How do you grip a surface that is greasy in the middle and charged at the edge? That is the problem posed by this site on a short chain dehydrogenase from Bacteroidota. A helix displays methionine, alanine, isoleucine and phenylalanine side chains, with a tryptophan nearby and glutamines and lysines around them. An antibody has to cover the nonpolar patch while compensating any polar group that it strips of water.

The target sequence, which may be one domain of the enzyme: MKKTIFITGASTGMGKATAIFFQQKGWNVIPTMRNPDKETDLSQLENVILLPLDVTDPGMIKSAVTKAISIHSVDVVFNNAG

The starting antibody Fv: VH: QVQLQESGPGLVKPSETLSLTCTVSGFSISGYILHWVRQAPGKGLEWLGVILKKGFSVYNTPFTSRLTISVDTSKNQFSLKLSSVTAADTAVYYCARDDRQGIAHWGQGTLVTVSS VL: EIVLTQSPDFQSVTPKEKVTITCRASQSVLDDLHWYQQKPDQSPKLLIKHASELESGIPSRFSGSGSGTDFTLTINSLEAEDAATYYCQQDLILFLTFGQGTKLEIK

The predicted pose of the binder on its target:
């Protein structure tokens, strides 16, 4: 089974680089960011599912985590946003 | 048939820039995770950084201000530049390909000595 | 940063002995731990991937075990050609890290 990583703050910087690294290693990647519709590098990659997340909004945290778990068994959480 | 080979000057003066090129054959670099690793004489392996898809790179924390890793896909080459070198940067430098399940393909290594 | 600590740093060994080298991670790396052999003046050579999977072309006397934080490389009947330095390496977390190495030397 492919392993799955969930990443906060994945639109730029280390979070985005981490998403690309794990995708290239053959993982399922769930990168999260405030505005996933603006993301173009990650959205084209295989096994990547973008979710919206503002880490300051507890409702969005619960929603993103719930959705991520429904898609894949999450093996690693990389909390980059905060 | 997968081969990686490091090239560049073997001697670099302190405060100057160390510049190396890795030429690969048997595969296209655009499809792989590619690393630079070094080893000071008599010491262990030290990961320097990686080049990823879409032109992204990640550098190990001690090197973030001095290291640049870049790629030239038309020449099937990727390169390393390390600025402001000191004697502590004397090492054998390896380029290597990550096969998603560990780093199975390594260049032969090239010694770079930092000396006046 | 994940620190990998190998034990021992150095071991003088007799041919045909069973040799065990350990690698301890400062936090869990799941099974994303790999073992390399490096002979003098040579590049590292991948031996074991994902803690326990033998790389193609590596003799079956080599084996790996462990997960999480504690990992072991075993050479089940040492041969003279196995005199080398051995490194563990993790790639679960950027930045990638190597253990400090274990040097095996023939008595």
């Amino acid at each position: 089974m492919k392993k799955t990583i969930f990443i906060t703050g994945a639109s730029t910087g280390m979070g985005k680089a981490t998403a690309i690294f794990f995708q290239q290693k053959g993982w399922n990647v769930i990168p999260t960011m405030r505005n996933p519709d603006k993301e173009t590098d990650l959205s084209q990659l295989e096994n990547v599912i973008l979710l919206p997340l503002d880490v300051t909004d507890p409702g969005m945290i619960k929603s993103a985590v719930t959705k991520a778990i429904s898609i894949h068994s999450v093996d690693v959480v990389f909390n980059n946003a905060g | 048939q997968v081969q990686l080979q490091e090239s560049g000057p073997g001697l670099v003066k302190p405060s100057e820039t160390l510049s190396l090129t890795c030429t690969v054959s048997g595969f296209s670099i655009s499809g792989y995770i590619l690393h630079w690793v070094r080893q000071a004489p008599g010491k262990g392996l030290e990961w320097l950084g990686v080049i990823l898809k879409k032109g992204f790179s990640v550098y190990n924390t001690p090197f973030t201000s001095r290291l640049t890793i870049s790629v030239d896909t038309s020449k099937n080459q990727f390169s390393l530049k390390l600025s402001s070198v000191t004697a502590a940067d004397t090492a054998v430098y390896y380029c290597a390909r990550d096969d998603r399940q560990g780093i199975a393909h390594w260049g032969q290594g090239t010694l770079v000595t930092v000396s006046s | 940063e994940i620190v990998l600590t190998q034990s021992p740093d150095f071991q003088s060994v007799t041919p045909k002995e069973k040799v065990t080298i350990t690698c301890r991670a400062s936090q869990s790396v799941l099974d994303d731990l790999h073992w390399y052999q490096q002979k003098p003046d040579q590049s590292p050579k991948l031996l074991i991937k994902h803690a326990s999977e033998l790389e193609s072309g590596i003799p079956s006397r080599f084996s790996g075990s462990g997960s999480g934080t504690d990992f072991t490389l075993t050479i089940n009947s040492l041969e003279a050609e196995d005199a080398a330095t051995y490194y563990c390496q993790q790639d679960l977390i950027l930045f990638l890290t190597f253990g400090q190495g274990t040097k095996l030397e023939i008595k």

Every structure here is predicted, and each effect on binding is a judgment drawn from a model's rating of the interface, with nothing measured. Numbering runs sequentially along each chain and follows no antibody scheme. Antibody residues are marked VH or VL, and unmarked residues belong to the target.

The first mutant, VH G31L, is predicted to be tolerated, ranking about level with the start. VH Gly31, in CDR-H1, only grazes Gln24, and the leucine makes no lasting contact with the target. A hydrophobic side chain generally pays off by burying surface, and this one appears to find none to bury. The glycine stays.

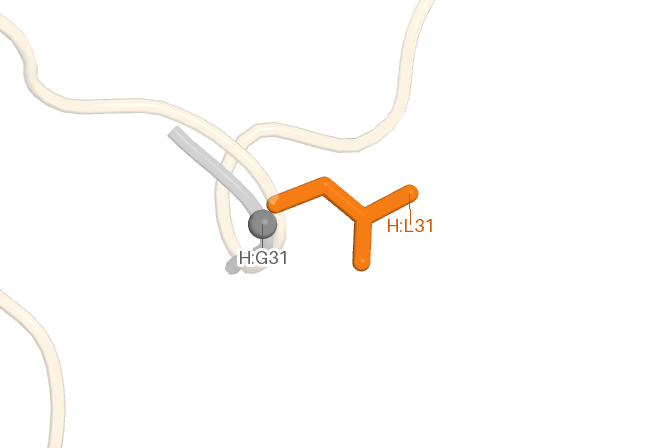
VH G31L, with the old side chain gray and the new one orange; target residues are blue in close-ups, though none is near enough to be drawn here. Only one of the repeated predictions is pictured each time, with dashes for its possible hydrogen bonds; the text goes by what most predictions agree on, which may be fewer bonds.

Combining VH I33R with VL L94I is computed to be strongly unfavorable. In the starting design, VH Ile33 in CDR-H1 rests against Phe21 and Gln24, while VL Leu94 in CDR-L3 also meets Phe21. The mutant cannot be placed reliably on the target, so there are no new contacts to read. Both edits alter the surroundings of the same aromatic ring, one by adding charge and the other by moving a branch, and either could be responsible.

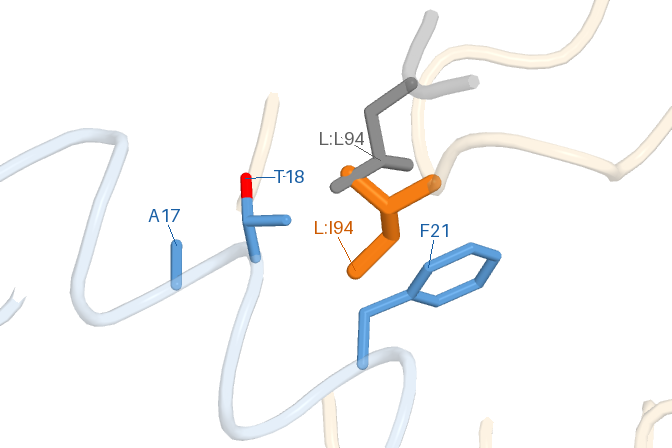
VL L94I, laid onto the earlier design's pose, beside target Ala17, Thr18 and Phe21.

The mutant carrying VH L52I and VL L30Y is predicted to be severely damaging. VH Leu52, in CDR-H2, lies across Ala17, Ile20 and Phe21, whereas VL Leu30, in CDR-L1, merely brushes Lys3, Trp27, Asp75 and Val76. No dependable arrangement of the complex emerges after the edits. Isoleucine branches closer to the backbone and may fit the helix poorly, or tyrosine may be too bulky for the rim. The pair does not separate these possibilities.

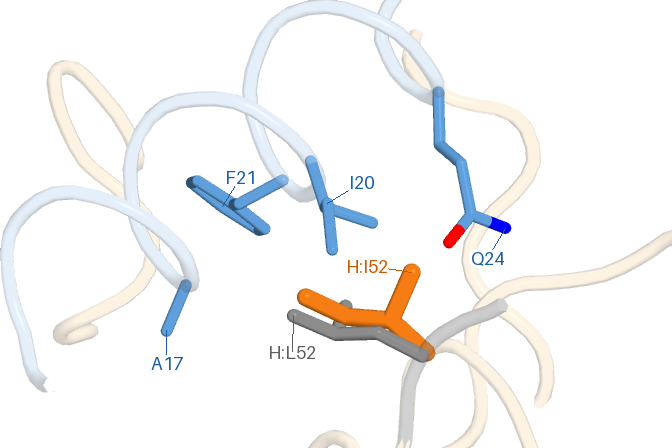
VH L52I, overlaid on the earlier pose, with target Ala17, Ile20, Phe21 and Gln24.

For VH F56D with VL L92W, the computed effect is highly unfavorable. VH Phe56 in CDR-H2 originally leans on Lys16 and Ile20, and VL Leu92 in CDR-L3 touches Trp27. Where the mutant would sit is uncertain. Aspartate might seem a partner for Lys16, but it also brings a charge next to Ile20, and tryptophan needs much more room than leucine. Either could be costly, and the starting design remains the best design so far.

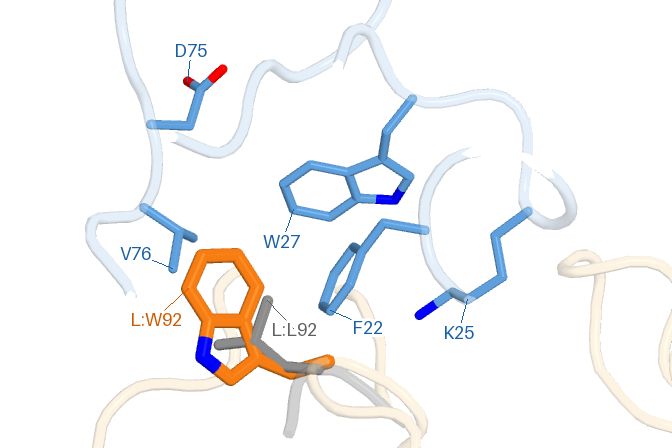
VL L92W, superimposed on the earlier pose, among target Phe22, Lys25, Trp27, Asp75 and Val76.

VH F56V together with VL F95Y is predicted to be advantageous. VH Val56 keeps the contact with Ile20 and trades Lys16 for Ala17. In CDR-L3, VL Tyr95 lies against Met14, as the phenylalanine does before the edit. Elsewhere, VH Lys54 gains a contact with Asp41, and VL Asp91 loses its salt bridge to Lys25.

A compact valine may nestle against the helix more easily, while tyrosine preserves the aromatic ring and adds a hydroxyl that is comfortable in water. Neither edit can take the credit alone. Both are carried forward in the new best design so far.

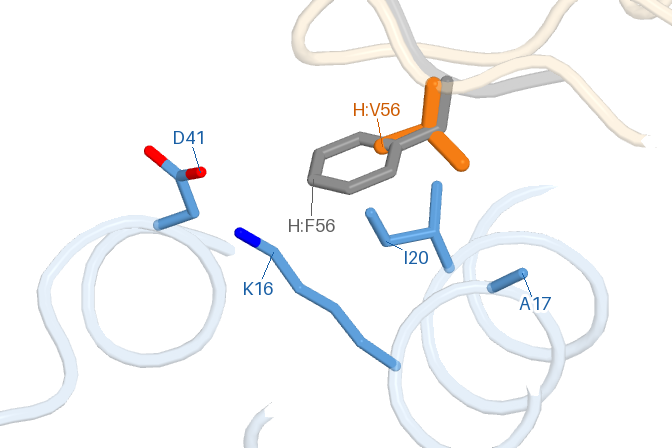
VH F56V, shown with target Lys16, Ala17, Ile20 and Asp41.

On that background, the CDR-H2 mutant VH K53L/K54H is computed to be unfavorable. VH Lys53 hydrogen-bonds to Gln23 and holds Gln24 through packing and a backbone hydrogen bond. Leucine retains the Gln24 interactions but loses Gln23. VH Lys54 touches Ile20 and Asp41 and hydrogen-bonds to Gln44, whereas the shorter histidine keeps only Asp41. The salt bridge to Lys25 also passes from VL Asp32 to VL Asp91. The lost contacts plausibly explain the decline, though each edit's share is unknown, and both lysines stay.

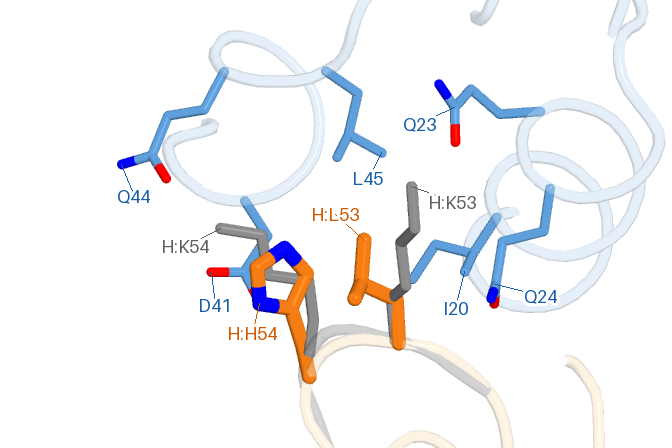
VH K53L/K54H, near target Ile20, Gln23, Gln24, Asp41, Gln44 and Leu45.

VL D91P, in CDR-L3, is predicted to be tolerated, with no clear gain. The aspartate makes a backbone hydrogen bond to Lys25, and proline preserves it, which may be why so drastic a substitution matters so little. The contact between VH Val58 and Met14 disappears, as does the salt bridge from VL Asp32 to Lys25, without an evident net cost. The edit is not kept.

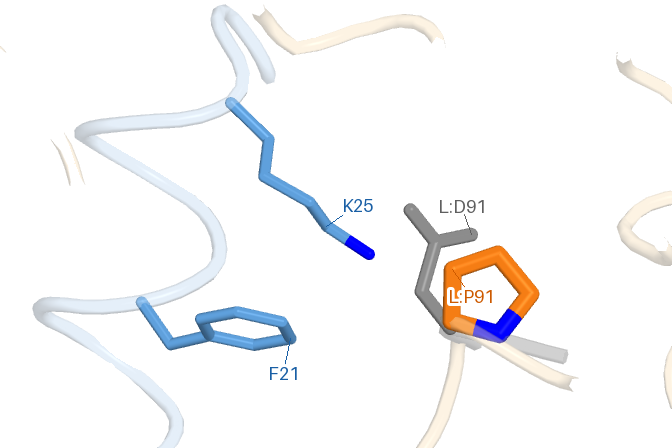
VL D91P, next to target Phe21 and Lys25.

At the same position, VL D91E is predicted to be very damaging. In place of a complex with a backbone hydrogen bond to Lys25, the modelling gives no trustworthy placement. Charge alone cannot be the reason, since glutamate keeps it and the tolerated proline removes it. Perhaps this spot accepts only compact residues, but the contacts do not establish that.

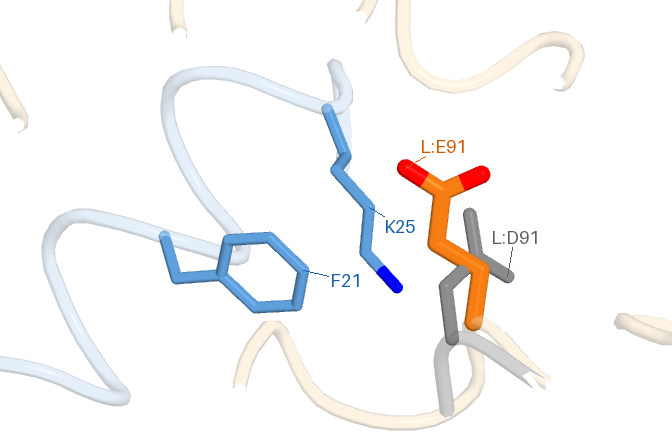
VL D91E, laid onto the earlier pose, with target Phe21 and Lys25.

Pairing VH L52D with VL Y95G is computed to be deeply unfavorable. The edits remove the leucine that covers Ala17, Ile20 and Phe21 and the ring that covers Met14, and the mutant has no well-defined position on the target. Burying a carboxylate against hydrocarbon is expensive, while glycine leaves a gap and can loosen a loop. One or both effects could be at work.

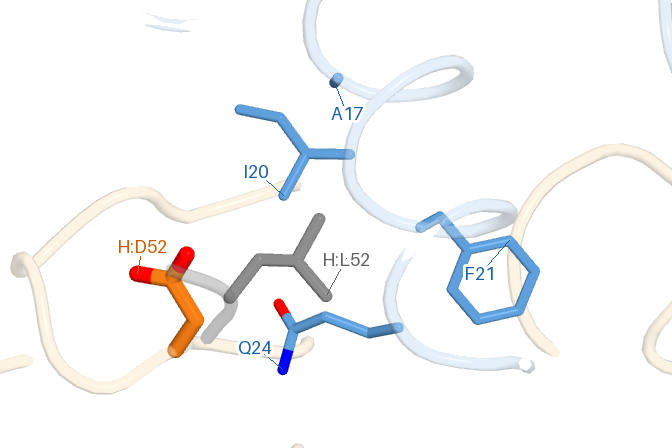
VH L52D, overlaid on the earlier pose, facing target Ala17, Ile20, Phe21 and Gln24.

The single edit VL D31N is predicted to do severe damage. VL Asp31, in CDR-L1, forms a salt bridge with Lys3, and with asparagine there the complex can no longer be modelled with confidence. Because the two side chains are nearly the same size and shape, the likeliest inference is that the negative charge facing Lys3 matters. The aspartate is retained.

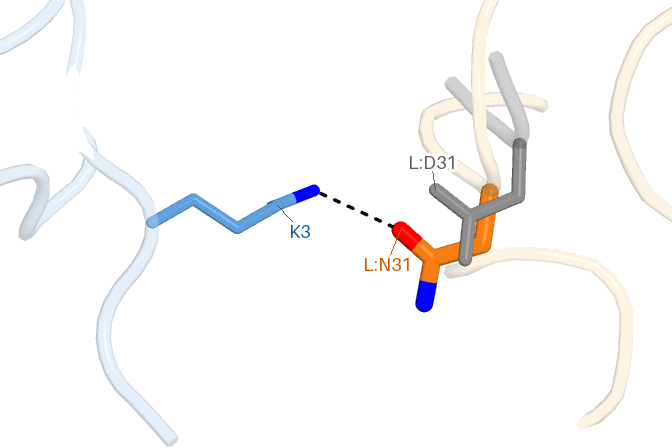
VL D31N, alongside target Lys3.

Made by itself on the best design so far, VH I33R is computed to be strongly unfavorable. The isoleucine's fit against Phe21 and Gln24 gives way to a complex with no reliable geometry. Arginine is long and charged, and it probably cannot settle into a space suited to a short hydrophobic group. This edit could therefore account for the earlier result with VL L94I, although that does not show its partner to be harmless.

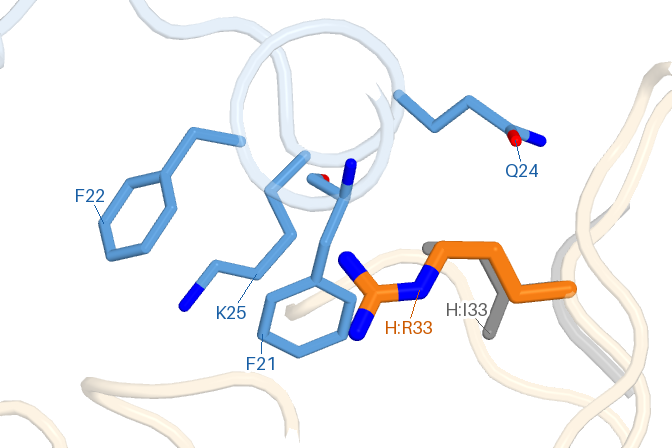
VH I33R, superimposed on the earlier pose, with target Phe21, Phe22, Gln24 and Lys25.

In CDR-H3, VH R100H is computed to be roughly neutral. Arginine rests against Lys25, and histidine does the same. That contact apparently requires neither arginine's full reach nor its permanent charge. With no clear improvement, the design keeps VH Arg100.

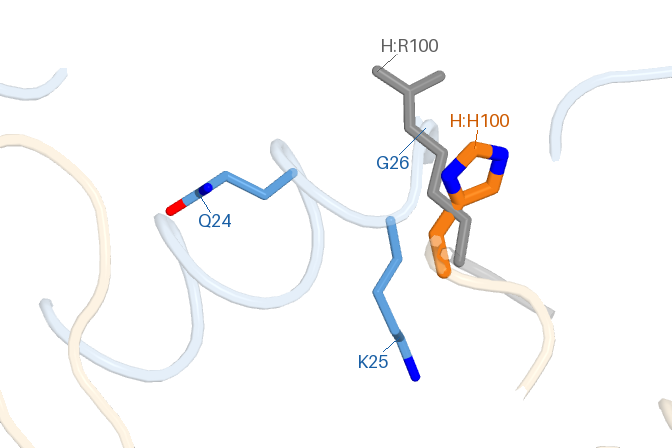
VH R100H, beside target Gln24, Lys25 and Gly26.

The mutant joining VH L52I and VL L94I is predicted to be highly damaging. In the best design so far, VH Leu52 covers Ala17, Ile20 and Phe21, and VL Leu94 touches Met14 and Phe21. With both isoleucines, no convincing bound arrangement is found. These swaps preserve size and hydrophobicity, which points to shape or backbone preference as the problem. Neither is tested alone, so the loss cannot be assigned to one of them.

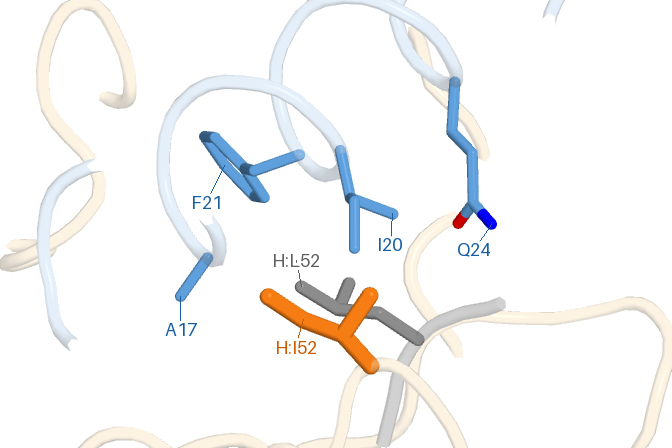
VH L52I, shown against target Ala17, Ile20, Phe21 and Gln24.

VH K53N is predicted to be tolerated, leaving the ranking about where it is. Asparagine gives up the hydrogen bond to Gln23 but keeps the packing and backbone hydrogen bond with Gln24. Meanwhile, VH Gly31 gains a backbone hydrogen bond to Gln24, and VL Asp91 regains its salt bridge to Lys25. The Gln23 bond thus seems replaceable, and its loss alone may not explain the result for VH K53L/K54H. The lysine stays.

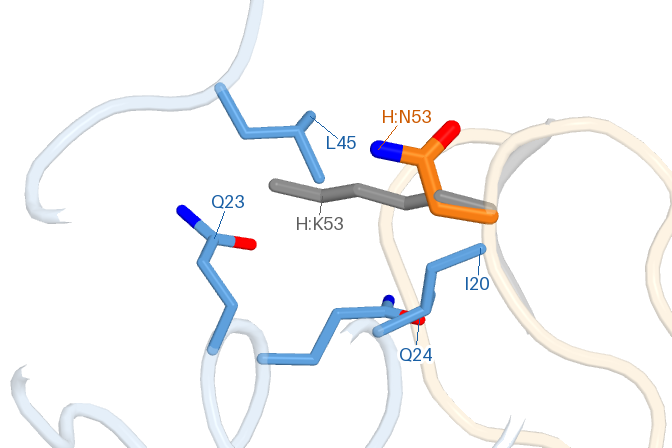
VH K53N, with target Ile20, Gln23, Gln24 and Leu45.

VL D32E, in CDR-L1, is computed to be favorable. The aspartate already forms salt bridges with Lys3 and Lys25. Glutamate maintains them and also lies against Trp27, while the salt bridge from VL Asp91 to Lys25 returns. The extra methylene seems to supply enough reach to touch the tryptophan without sacrificing charge pairing. This edit joins VH F56V and VL F95Y in the best design so far.

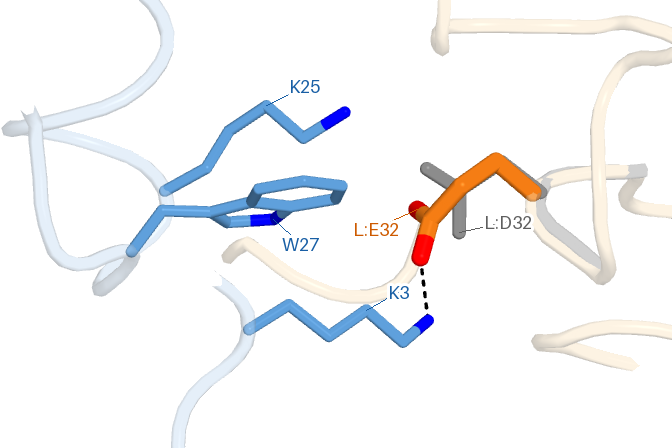
VL D32E, among target Lys3, Lys25 and Trp27.

Against that design, VL L94P is predicted to be markedly damaging. VL Leu94 now spans Met14, Ala17 and Phe21. Proline keeps Phe21 and picks up Thr18, but lets go of Met14 and Ala17, and nearby VL Leu92 loses touch with Phe22. The short ring probably covers the helix less well, and its constrained backbone may shift the rest of CDR-L3. The leucine is retained.

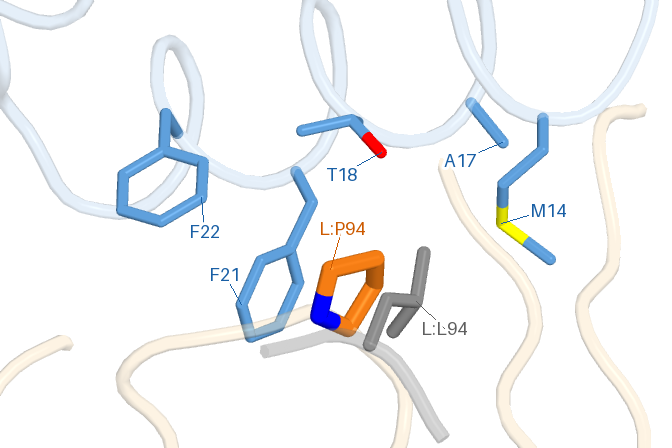
VL L94P, near target Met14, Ala17, Thr18, Phe21 and Phe22.

The best design overall carries VH F56V and VL D32E/F95Y. It is predicted to be far better than the start, although confidence in its modelled interface is only moderate.

Its sequence: VH: QVQLQESGPGLVKPSETLSLTCTVSGFSISGYILHWVRQAPGKGLEWLGVILKKGVSVYNTPFTSRLTISVDTSKNQFSLKLSSVTAADTAVYYCARDDRQGIAHWGQGTLVTVSS VL: EIVLTQSPDFQSVTPKEKVTITCRASQSVLDELHWYQQKPDQSPKLLIKHASELESGIPSRFSGSGSGTDFTLTINSLEAEDAATYYCQQDLILYLTFGQGTKLEIK

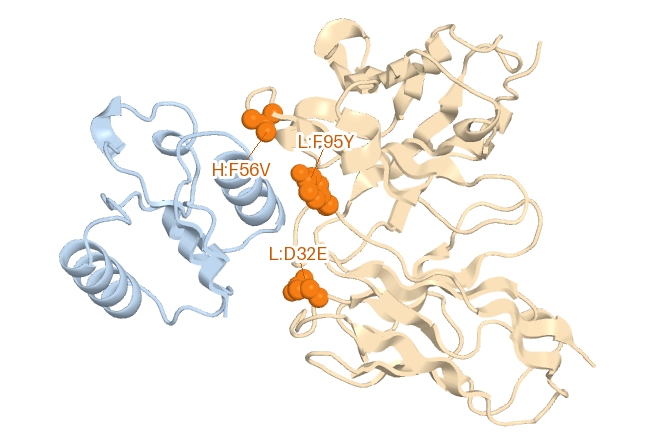
The whole final complex, with the target pale blue, the antibody pale orange and the side chains that differ from the start as orange spheres.

For this target, the predictions favor a closely fitted nonpolar cover over the helix. VH Ile33, VH Leu52, VL Leu94 and VL Leu96 surround Phe21, and VL Leu92 extends the cover to Phe22 and Trp27. A small hydrophobic residue at VH 56, against Ala17 and Ile20, is favored in combination with tyrosine at VL 95, against Met14. At the charged edge, they favor acids in CDR-L1: aspartate at VL 31 for Lys3, and the longer glutamate at VL 32 for Lys3, Lys25 and Trp27. VL 91 appears to need a compact residue that preserves the backbone hydrogen bond to Lys25, while VH 31, VH 53 and VH 100 allow some variation.

The same predictions argue against arginine at VH 33, proline at VL 94, glutamate at VL 91 and a neutral amide at VL 31. Less directly, because the evidence comes from paired edits, they discourage changing VH Leu52 or replacing VH Lys53 and VH Lys54 together. Even a conservative swap has to suit its surroundings, since lengthening aspartate to glutamate is computed to help at VL 32 and to hurt badly at VL 91.